Biochemist: The target is the antirestriction protein ArdA from Bacillota: MRIYIANIGKYNEGELVGAWFTPPVDYDEMTERIGLNDRYEEYAIHDYELPFEIDEYTPIEEVNRLCAIVEDLPEDIQDELSELLCCFSSIEDIRVIKRNPINKVKNG

The starting nanobody is: QLQLVESGGGLVQAGGSLRLSCTASGRATYMGWFRQGPGKEREFVALISRVGSITYYADSVKGRFTISRDNAKNTLYLQMNSLKSEDTAVYYCAAADGSSDYYNLFAYWGKGTRVTVSS

Co-folded model of the target and the binder:
């Protein structure tokens, strides 16, 4: 699991500045690696390799939280995650299935 | 080694429309279009991130051209509307794979597809 975080101020100046991070992403490390400061405050997600969908403005704290949920899932659930998310609205709904194994739904 | 193959170029009358495509052999974080007109330097046209809500256009094409991508097919598109004779150029697909930490450059280029706009 990893995300590409871009410096938006640089992007708007025509420069492709950013880096790949493995969640959990540390905010201070991010600011140093992609050059965020008082002049260049804005960042966005321009790419990702995740078993779930996010958008460019998803907070890094939310990405960190969702990745922690995925890592805590049983391996068999992780292997089916994309199919399960097709049937549910969030990763948190898949957590409920783990607590109630009789209610597990399989697409297919 | 990422390979890029453009298609969809051709002859079109001024005011017309044309759609270019570019198929990539693999994943790229950024994809874009550049063009080179007769006797001119290659110029930037448009770019898009893989999370495709973020686009950037050259001033000369804003409102007329639309960049989009289909990540499942590794395919980039350029919808060109209200074409002008000054849009006559060889159009190049380009990609940056995000592999560099900090500065990334468009390192991968297609061979180009020719667009001719007649008056």
């Amino acid at each position: 699991m990893r995300i590409y975080i871009a410096n938006i101020g640089k992007y708007n100046e025509g420069e492709l500045v950013g880096a790949w991070f493995t969640p959990p992403v540390d905010y201070d490390e991010m600011t140093e690696r992609i050059g965020l400061n008082d002049r260049y405050e804005e960042y966005a997600i321009h790419d990702y390799e995740l078993p779930f969908e996010i958008d460019e403005y998803t907070p890094i704290e939310e990405v960190n939280r969702l990745c922690a949920i995925v890592e805590d899932l049983p391996e068999d659930i992780q292997d089916e995650l994309s199919e399960l998310l097709c049937c549910f609205s969030s990763i948190e709904d898949i957590r409920v299935i783990k607590r109630n194994p009789i209610n597990k739904v399989k697409n297919g | 080694q990422l390979q890029l193959v453009e298609s969809g170029g051709g002859l079109v009358q001024a005011g017309g429309s044309l759609r270019l495509s570019c198929t990539a052999s693999g994943r790229a974080t950024y994809m874009g279009w550049f063009r080179q007109g007769p006797g001119k330097e290659r110029e930037f046209v448009a770019l898009i991130s893989r999370v495709g809500s973020i686009t950037y256009y050259a001033d000369s094409v804003k409102g007329r051209f639309t960049i989009s991508r289909d990540n499942a097919k590794n395919t980039l598109y350029l919808q060109m509307n209200s074409l002008k004779s000054e849009d006559t150029a060889v159009y190049y697909c380009a990609a940056a794979d995000g592999s560099s930490d900090y500065y990334n450059l468009f390192a991968y280029w297609g061979k180009g597809t020719r667009v001719t706009v007649s008056s």

How does it sit?

Structural biologist: Every structure and outcome here is computed, with no experimental confirmation. Numbering each chain sequentially, binder Tyr30 lies against target Tyr4, Tyr11, Leu16 and His46. Binder Arg50 and Val51 pair backbones with that histidine, while binder Arg27 and Arg50 form salt bridges to target Asp47. The best design so far serves as each mutant's template.

Biochemist: Binder Tyr30 and Val51 hydrogen-bond to target His46, and Ser53 to target Glu56. Is the predicted effect of Tyr30→Trp/Val51→Phe/Ser53→Asn on affinity positive, negative or null?

Structural biologist: Strongly negative, with no reliable pose. The larger side chains may crowd the interface.

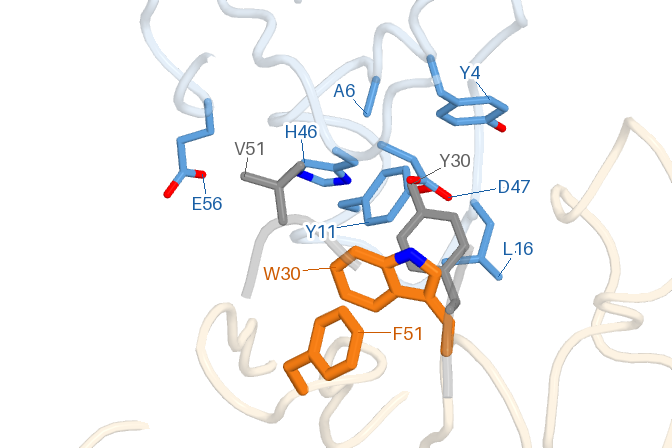
Tyr30→Trp/Val51→Phe near target Tyr11 and His46, with old side chains gray, new ones orange and target residues blue. Dashes in these pictures mark polar contacts in a single prediction; some don't hold up in repeat predictions, and the text doesn't count them.

Biochemist: Binder Leu47 rests against target Tyr11 and Leu16. Is predicted binding preserved in Leu47→Asp?

Structural biologist: No, it's greatly reduced, and placement is uncertain. This template seems to tolerate a charge there poorly.

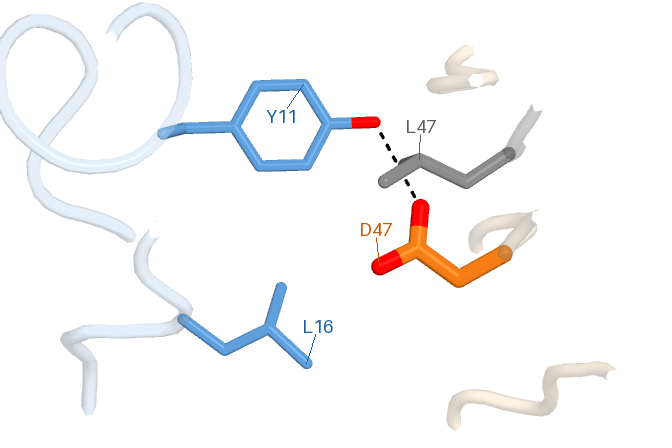
Leu47→Asp beside target Tyr11 and Leu16.

Biochemist: Binder Arg27 forms salt bridges with target Asp47 and Glu49, and Ser49 touches target His46. Is Arg27→Val/Ser49→Leu a predicted improvement?

Structural biologist: No, a large regression, without a dependable pose. Lost charge pairing or added bulk could be responsible.

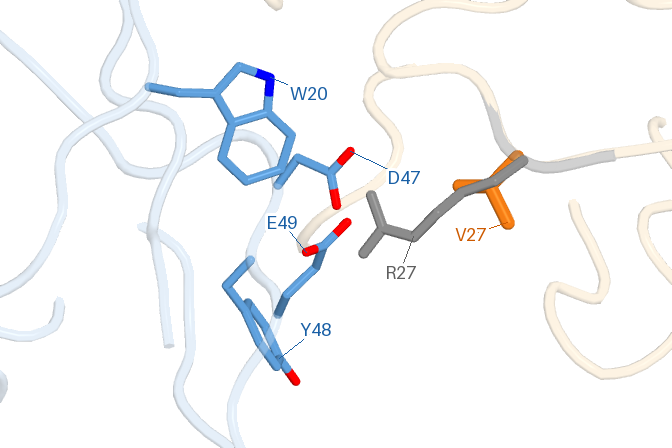
Arg27→Val, overlaid on the earlier pose, near target Asp47 and Glu49.

Biochemist: Binder Ile54 contacts target Tyr11, His46 and Glu56. How does Ile54→Thr affect computed affinity?

Structural biologist: Positively, so it becomes the template. Threonine keeps the Tyr11 contacts and hydrogen-bonds to Glu56, whose carboxylate probably prefers a hydroxyl neighbour.

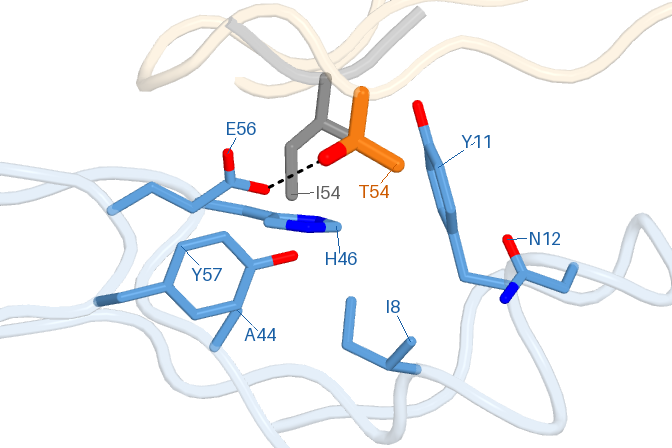
Ile54→Thr near target Tyr11, His46 and Glu56.

Biochemist: Binder Thr29 touches target Tyr4 and hydrogen-bonds to target Asp47. Does Thr29→Ile preserve modelled binding?

Structural biologist: No, it's reduced. Isoleucine also reaches target Trp20 and His46, which apparently cannot repay the lost hydrogen bond.

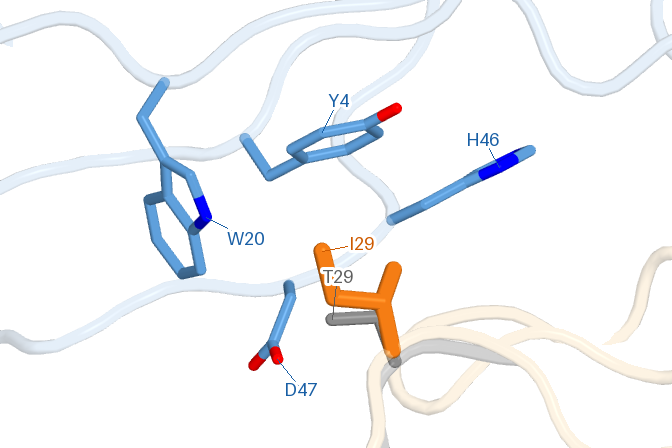
Thr29→Ile among target Tyr4, Trp20 and Asp47.

Biochemist: Binder Ser49 contacts target Tyr11 and His46, Thr55 grazes that tyrosine, and Asn104 hydrogen-bonds to target Tyr4. Does Ser49→Gln/Thr55→Ile/Asn104→Ile improve predicted binding?

Structural biologist: No, it regresses. Glutamine bonds to target Tyr11 and Glu56, while binder Ile104 loses the Tyr4 bond. The individual effects are inseparable.

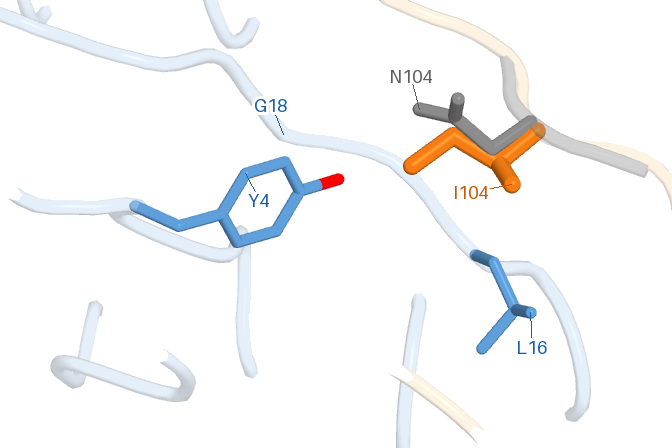
Asn104→Ile near target Tyr4 and Leu16.

Biochemist: Binder Tyr30 and Ser49 both meet target Tyr11 and His46. What is the expected effect of Tyr30→Lys/Ser49→Leu?

Structural biologist: Strongly negative, and no convincing pose emerges. Losing the ring or crowding position 49 could explain it.

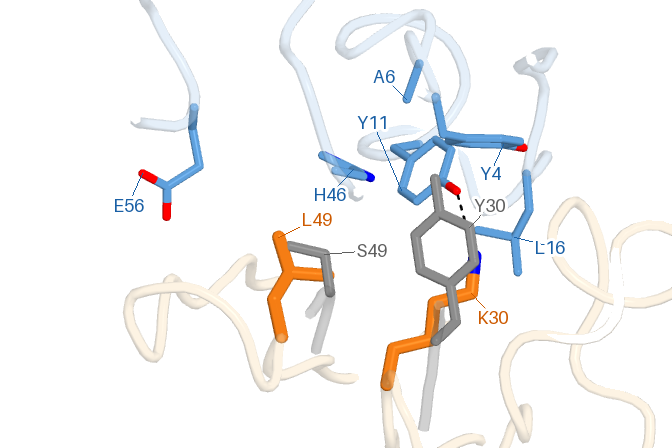
Tyr30→Lys/Ser49→Leu near target Tyr11 and His46.

Biochemist: Binder Tyr30 bonds to target His46, and Phe106 leans on target Leu16. Is predicted binding preserved in Tyr30→Phe/Phe106→Leu?

Structural biologist: No, it's sharply reduced. Both keep their packing partners, but the His46 hydrogen bond disappears. That suggests the hydroxyl matters, though the leucine may contribute.

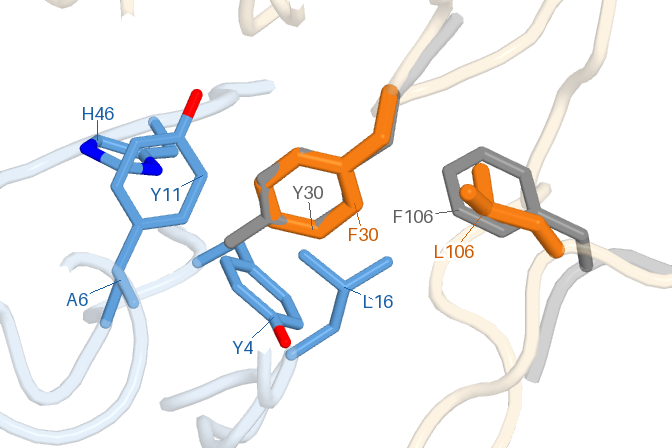
Tyr30→Phe/Phe106→Leu near target Leu16 and His46.

Biochemist: Binder Ser49 sits against target His46. Is Ser49→Phe alone a computed improvement?

Structural biologist: No, a large regression, with no trustworthy pose. The phenyl ring probably doesn't fit.

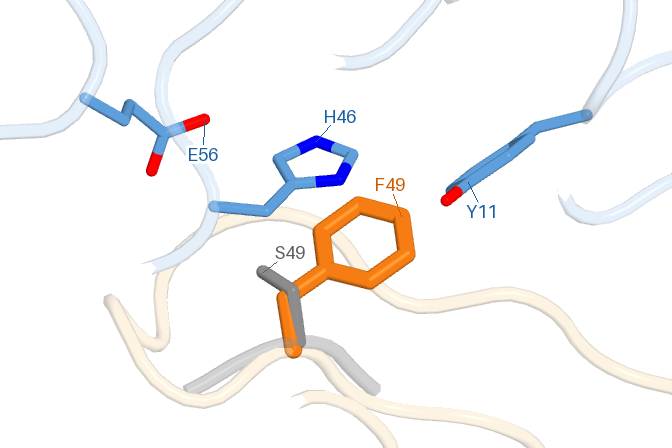
Ser49→Phe near target Tyr11, His46 and Glu56.

Biochemist: Binder Ser49 has a backbone hydrogen bond with target Tyr11, Asp97 skims target Trp20, and Asp101 pairs with target Arg33. What is the predicted effect of Ser49→Thr/Asp97→Asn/Asp101→Gly?

Structural biologist: Strongly negative. Threonine touches Tyr11 without that bond, and the salt bridge goes; either loss might matter.

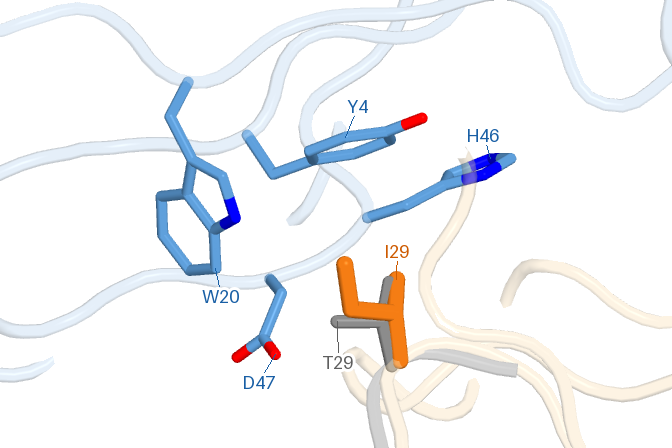
Thr29→Ile near target Trp20 and Asp47.

Biochemist: That combination comes after another in the series, Thr29→Ile/Thr54→Gly/Tyr103→Gly, on the same template. Binder Thr29 bonds to target Asp47, Thr54 to target Glu56, and Tyr103 covers target Glu15 and Val17. Is modelled binding preserved there?

Structural biologist: No, it's reduced. Binder Gly54 bonds to Glu56 through backbone and Gly103 loses steady contact. Isoleucine again forfeits the Asp47 bond, a likely cause given its effect alone. The predicted loss is smaller than with the subsequent Ser49→Thr/Asp97→Asn/Asp101→Gly.

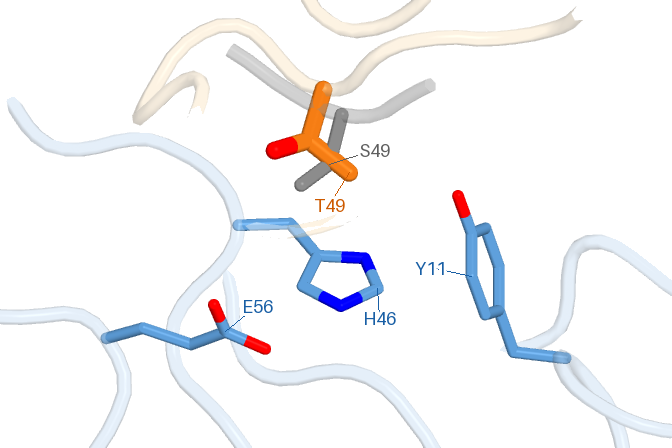
Ser49→Thr near target Tyr11 and His46.

Biochemist: Binder Arg27 pairs with target Asp47 and Glu49, and Ser49 meets target His46. Does Arg27→Tyr/Ser49→Thr improve expected binding?

Structural biologist: No, it falls steeply, leaving the pose unresolved. Tyrosine cannot form salt bridges, and threonine's branch may fit poorly.

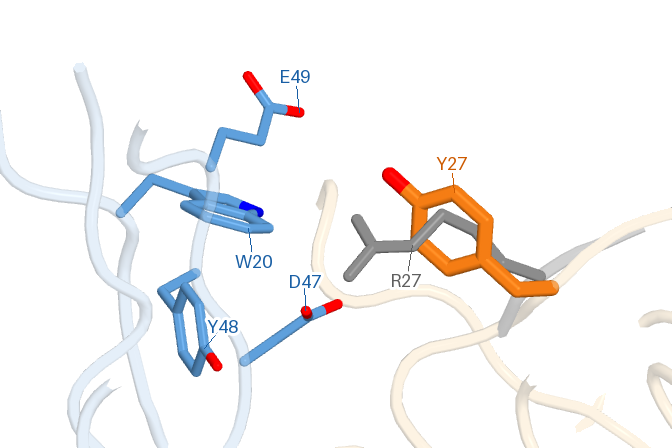
Arg27→Tyr near target Asp47 and Glu49.

Biochemist: Binder Ser49 touches target His46, Ala96 grazes target Leu16, and binder Ala107 has no steady partner. What is the computed effect of Ser49→Leu/Ala96→Ser/Ala107→Asp?

Structural biologist: Strongly negative, with no reliable placement. Leucine is the likeliest cause, though it isn't isolated.

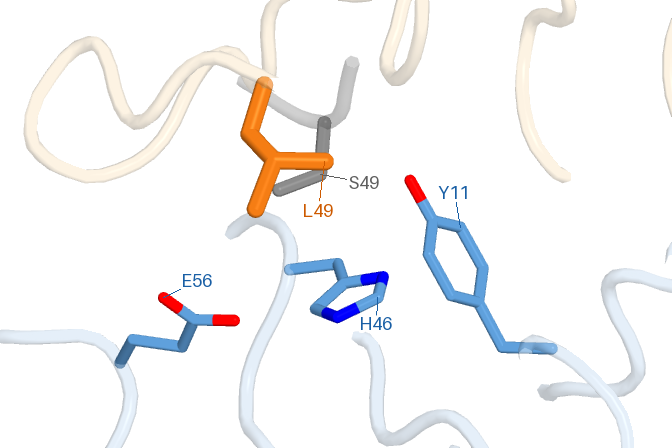
Ser49→Leu near target Tyr11 and His46.

Biochemist: Binder Tyr102 contacts target Val17, Gly18, Arg33 and Ile34; Tyr103, target Glu15 and Val17; Phe106, target Leu16. Does Tyr102→Phe/Tyr103→Arg/Phe106→Pro preserve predicted binding?

Structural biologist: Yes, essentially, and the template stays. Binder Phe102 shifts to Leu16, the other two largely disengage, and the Arg33 salt bridge goes. This loop's particular contacts appear dispensable.

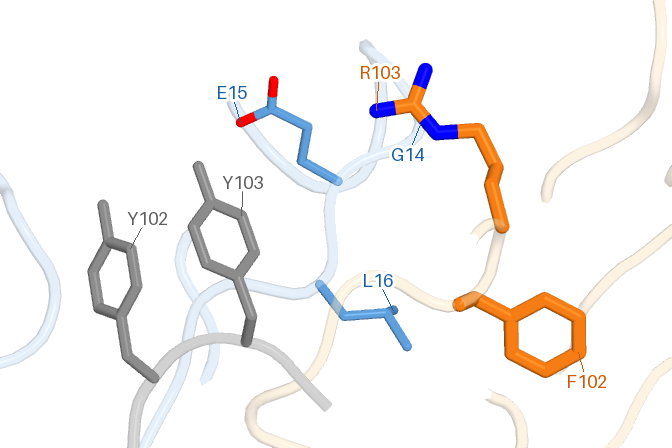
Tyr102→Phe/Tyr103→Arg near target Gly14, Glu15 and Leu16, with the old binder overlaid on the new pose.

Biochemist: Binder Thr54 bonds to target Tyr11 and Glu56, Ala96 brushes target Leu16, and Tyr103 covers target Glu15 and Val17. Is Thr54→Ser/Ala96→Val/Tyr103→Gly a predicted improvement?

Structural biologist: Yes, and it becomes the template. Serine keeps threonine's contacts, while valine and glycine only skim Leu16. The contacts don't explain the gain.

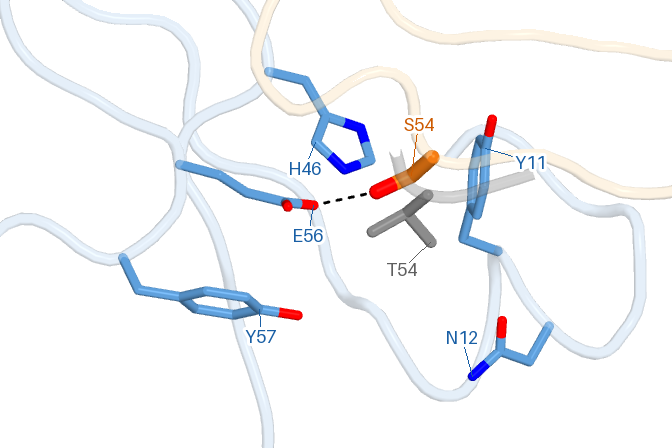
Thr54→Ser near target Tyr11 and Glu56.

Biochemist: Binder Ser49 still has its backbone bond with target Tyr11. How does Ser49→Val affect modelled affinity?

Structural biologist: Very negatively. Valine touches target Tyr11 and His46 without that bond, as threonine does, suggesting that branching disturbs the fit.

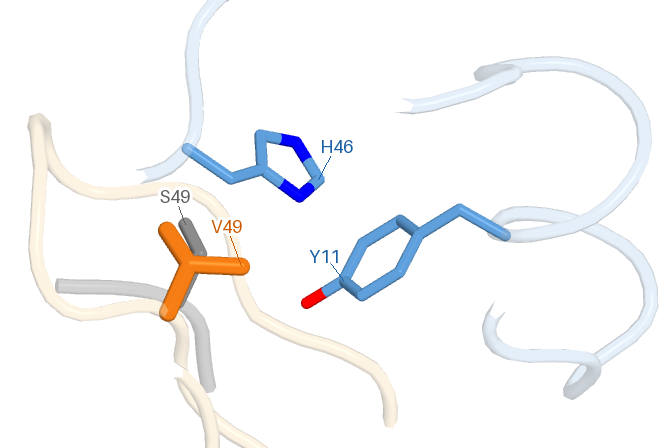
Ser49→Val beside target Tyr11 and His46.

Biochemist: Binder Leu47 rests on target Tyr11 and Leu16, while binder Ser53 now lacks steady contact. Is predicted binding preserved in Leu47→Asp/Ser53→Gly?

Structural biologist: Preserved and improved, making this the template. Binder Asp47 and Thr55 gain hydrogen bonds with Tyr11, and binder Ser54 with target His46. Since Leu47→Asp alone badly hurts the starting design, the glycine or the intervening substitutions probably help accommodate it.

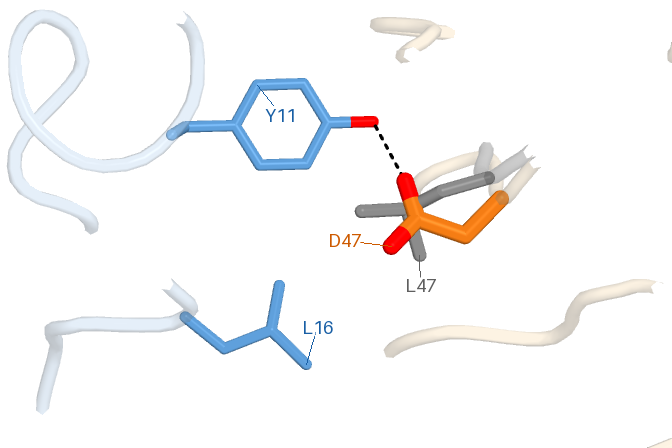
Leu47→Asp near target Tyr11 and Leu16.

Biochemist: Binder Tyr30 nestles among target Tyr4, Tyr11, Leu16 and His46, and Gly52 grazes target Glu56. Does Tyr30→His/Gly52→Arg improve computed binding?

Structural biologist: No, it's a large regression with no settled pose. Histidine may underfill the site, or arginine may strain the loop.

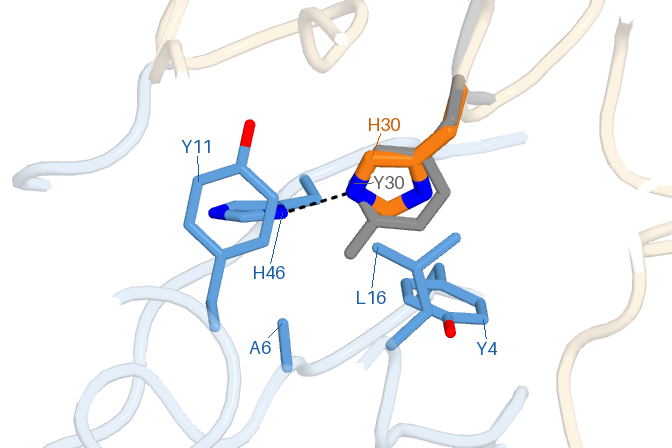
Tyr30→His among target Tyr4, Tyr11, Leu16 and His46.

Biochemist: Binder Ser49 now simply rests against target His46. Is the predicted effect of Ser49→His positive, negative or null?

Structural biologist: Negative. Histidine adds a hydrogen bond to target Glu56, but binder Asp47 and Ser54 lose backbone bonds with target Tyr11, perhaps displaced by its bulk.

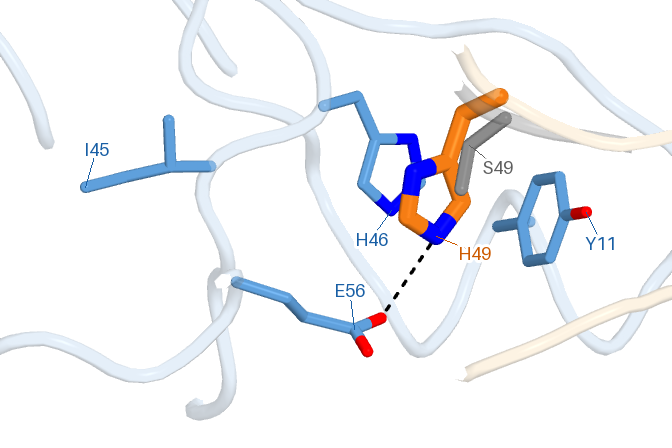
Ser49→His near target Tyr11, His46 and Glu56.

Biochemist: Which design is best overall?

Structural biologist: The one carrying Leu47→Asp/Ser53→Gly/Ile54→Ser/Ala96→Val/Tyr103→Gly, predicted to bind far better than the start: QLQLVESGGGLVQAGGSLRLSCTASGRATYMGWFRQGPGKEREFVADISRVGGSTYYADSVKGRFTISRDNAKNTLYLQMNSLKSEDTAVYYCAAVDGSSDYGNLFAYWGKGTRVTVSS

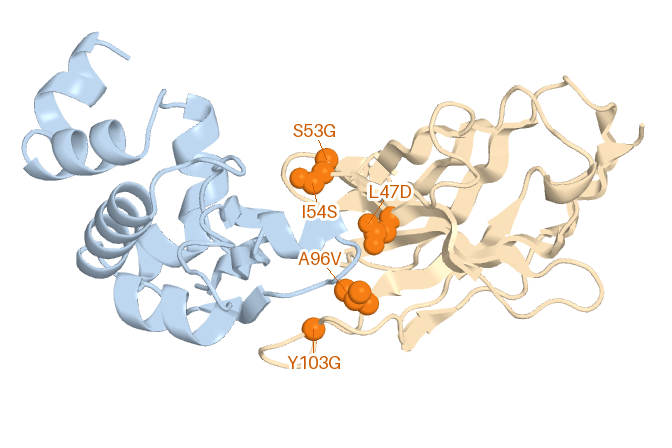
The final complex, with the target pale blue, the binder pale orange and side chains that differ from the start as orange spheres.

Biochemist: What does this target want from a binder?

Structural biologist: The predictions favor keeping binder Tyr30 and Val51 against target His46, with binder Arg27, Arg50 and the Thr29 hydroxyl engaging target Asp47. Of these, only Thr29 is tested alone; the others rest on contacts or combined substitutions.

They also favor a small hydroxyl side chain at binder position 54 and hydrogen bonds around target Tyr11, including from binder Asp47, though only in the later template with Gly53. Binder positions 102, 103 and 106 seem more forgiving.

They disfavor trading Thr29's hydrogen bond for hydrophobic bulk and, most consistently, enlarging binder Ser49, where every replacement tried accompanies weaker predicted binding.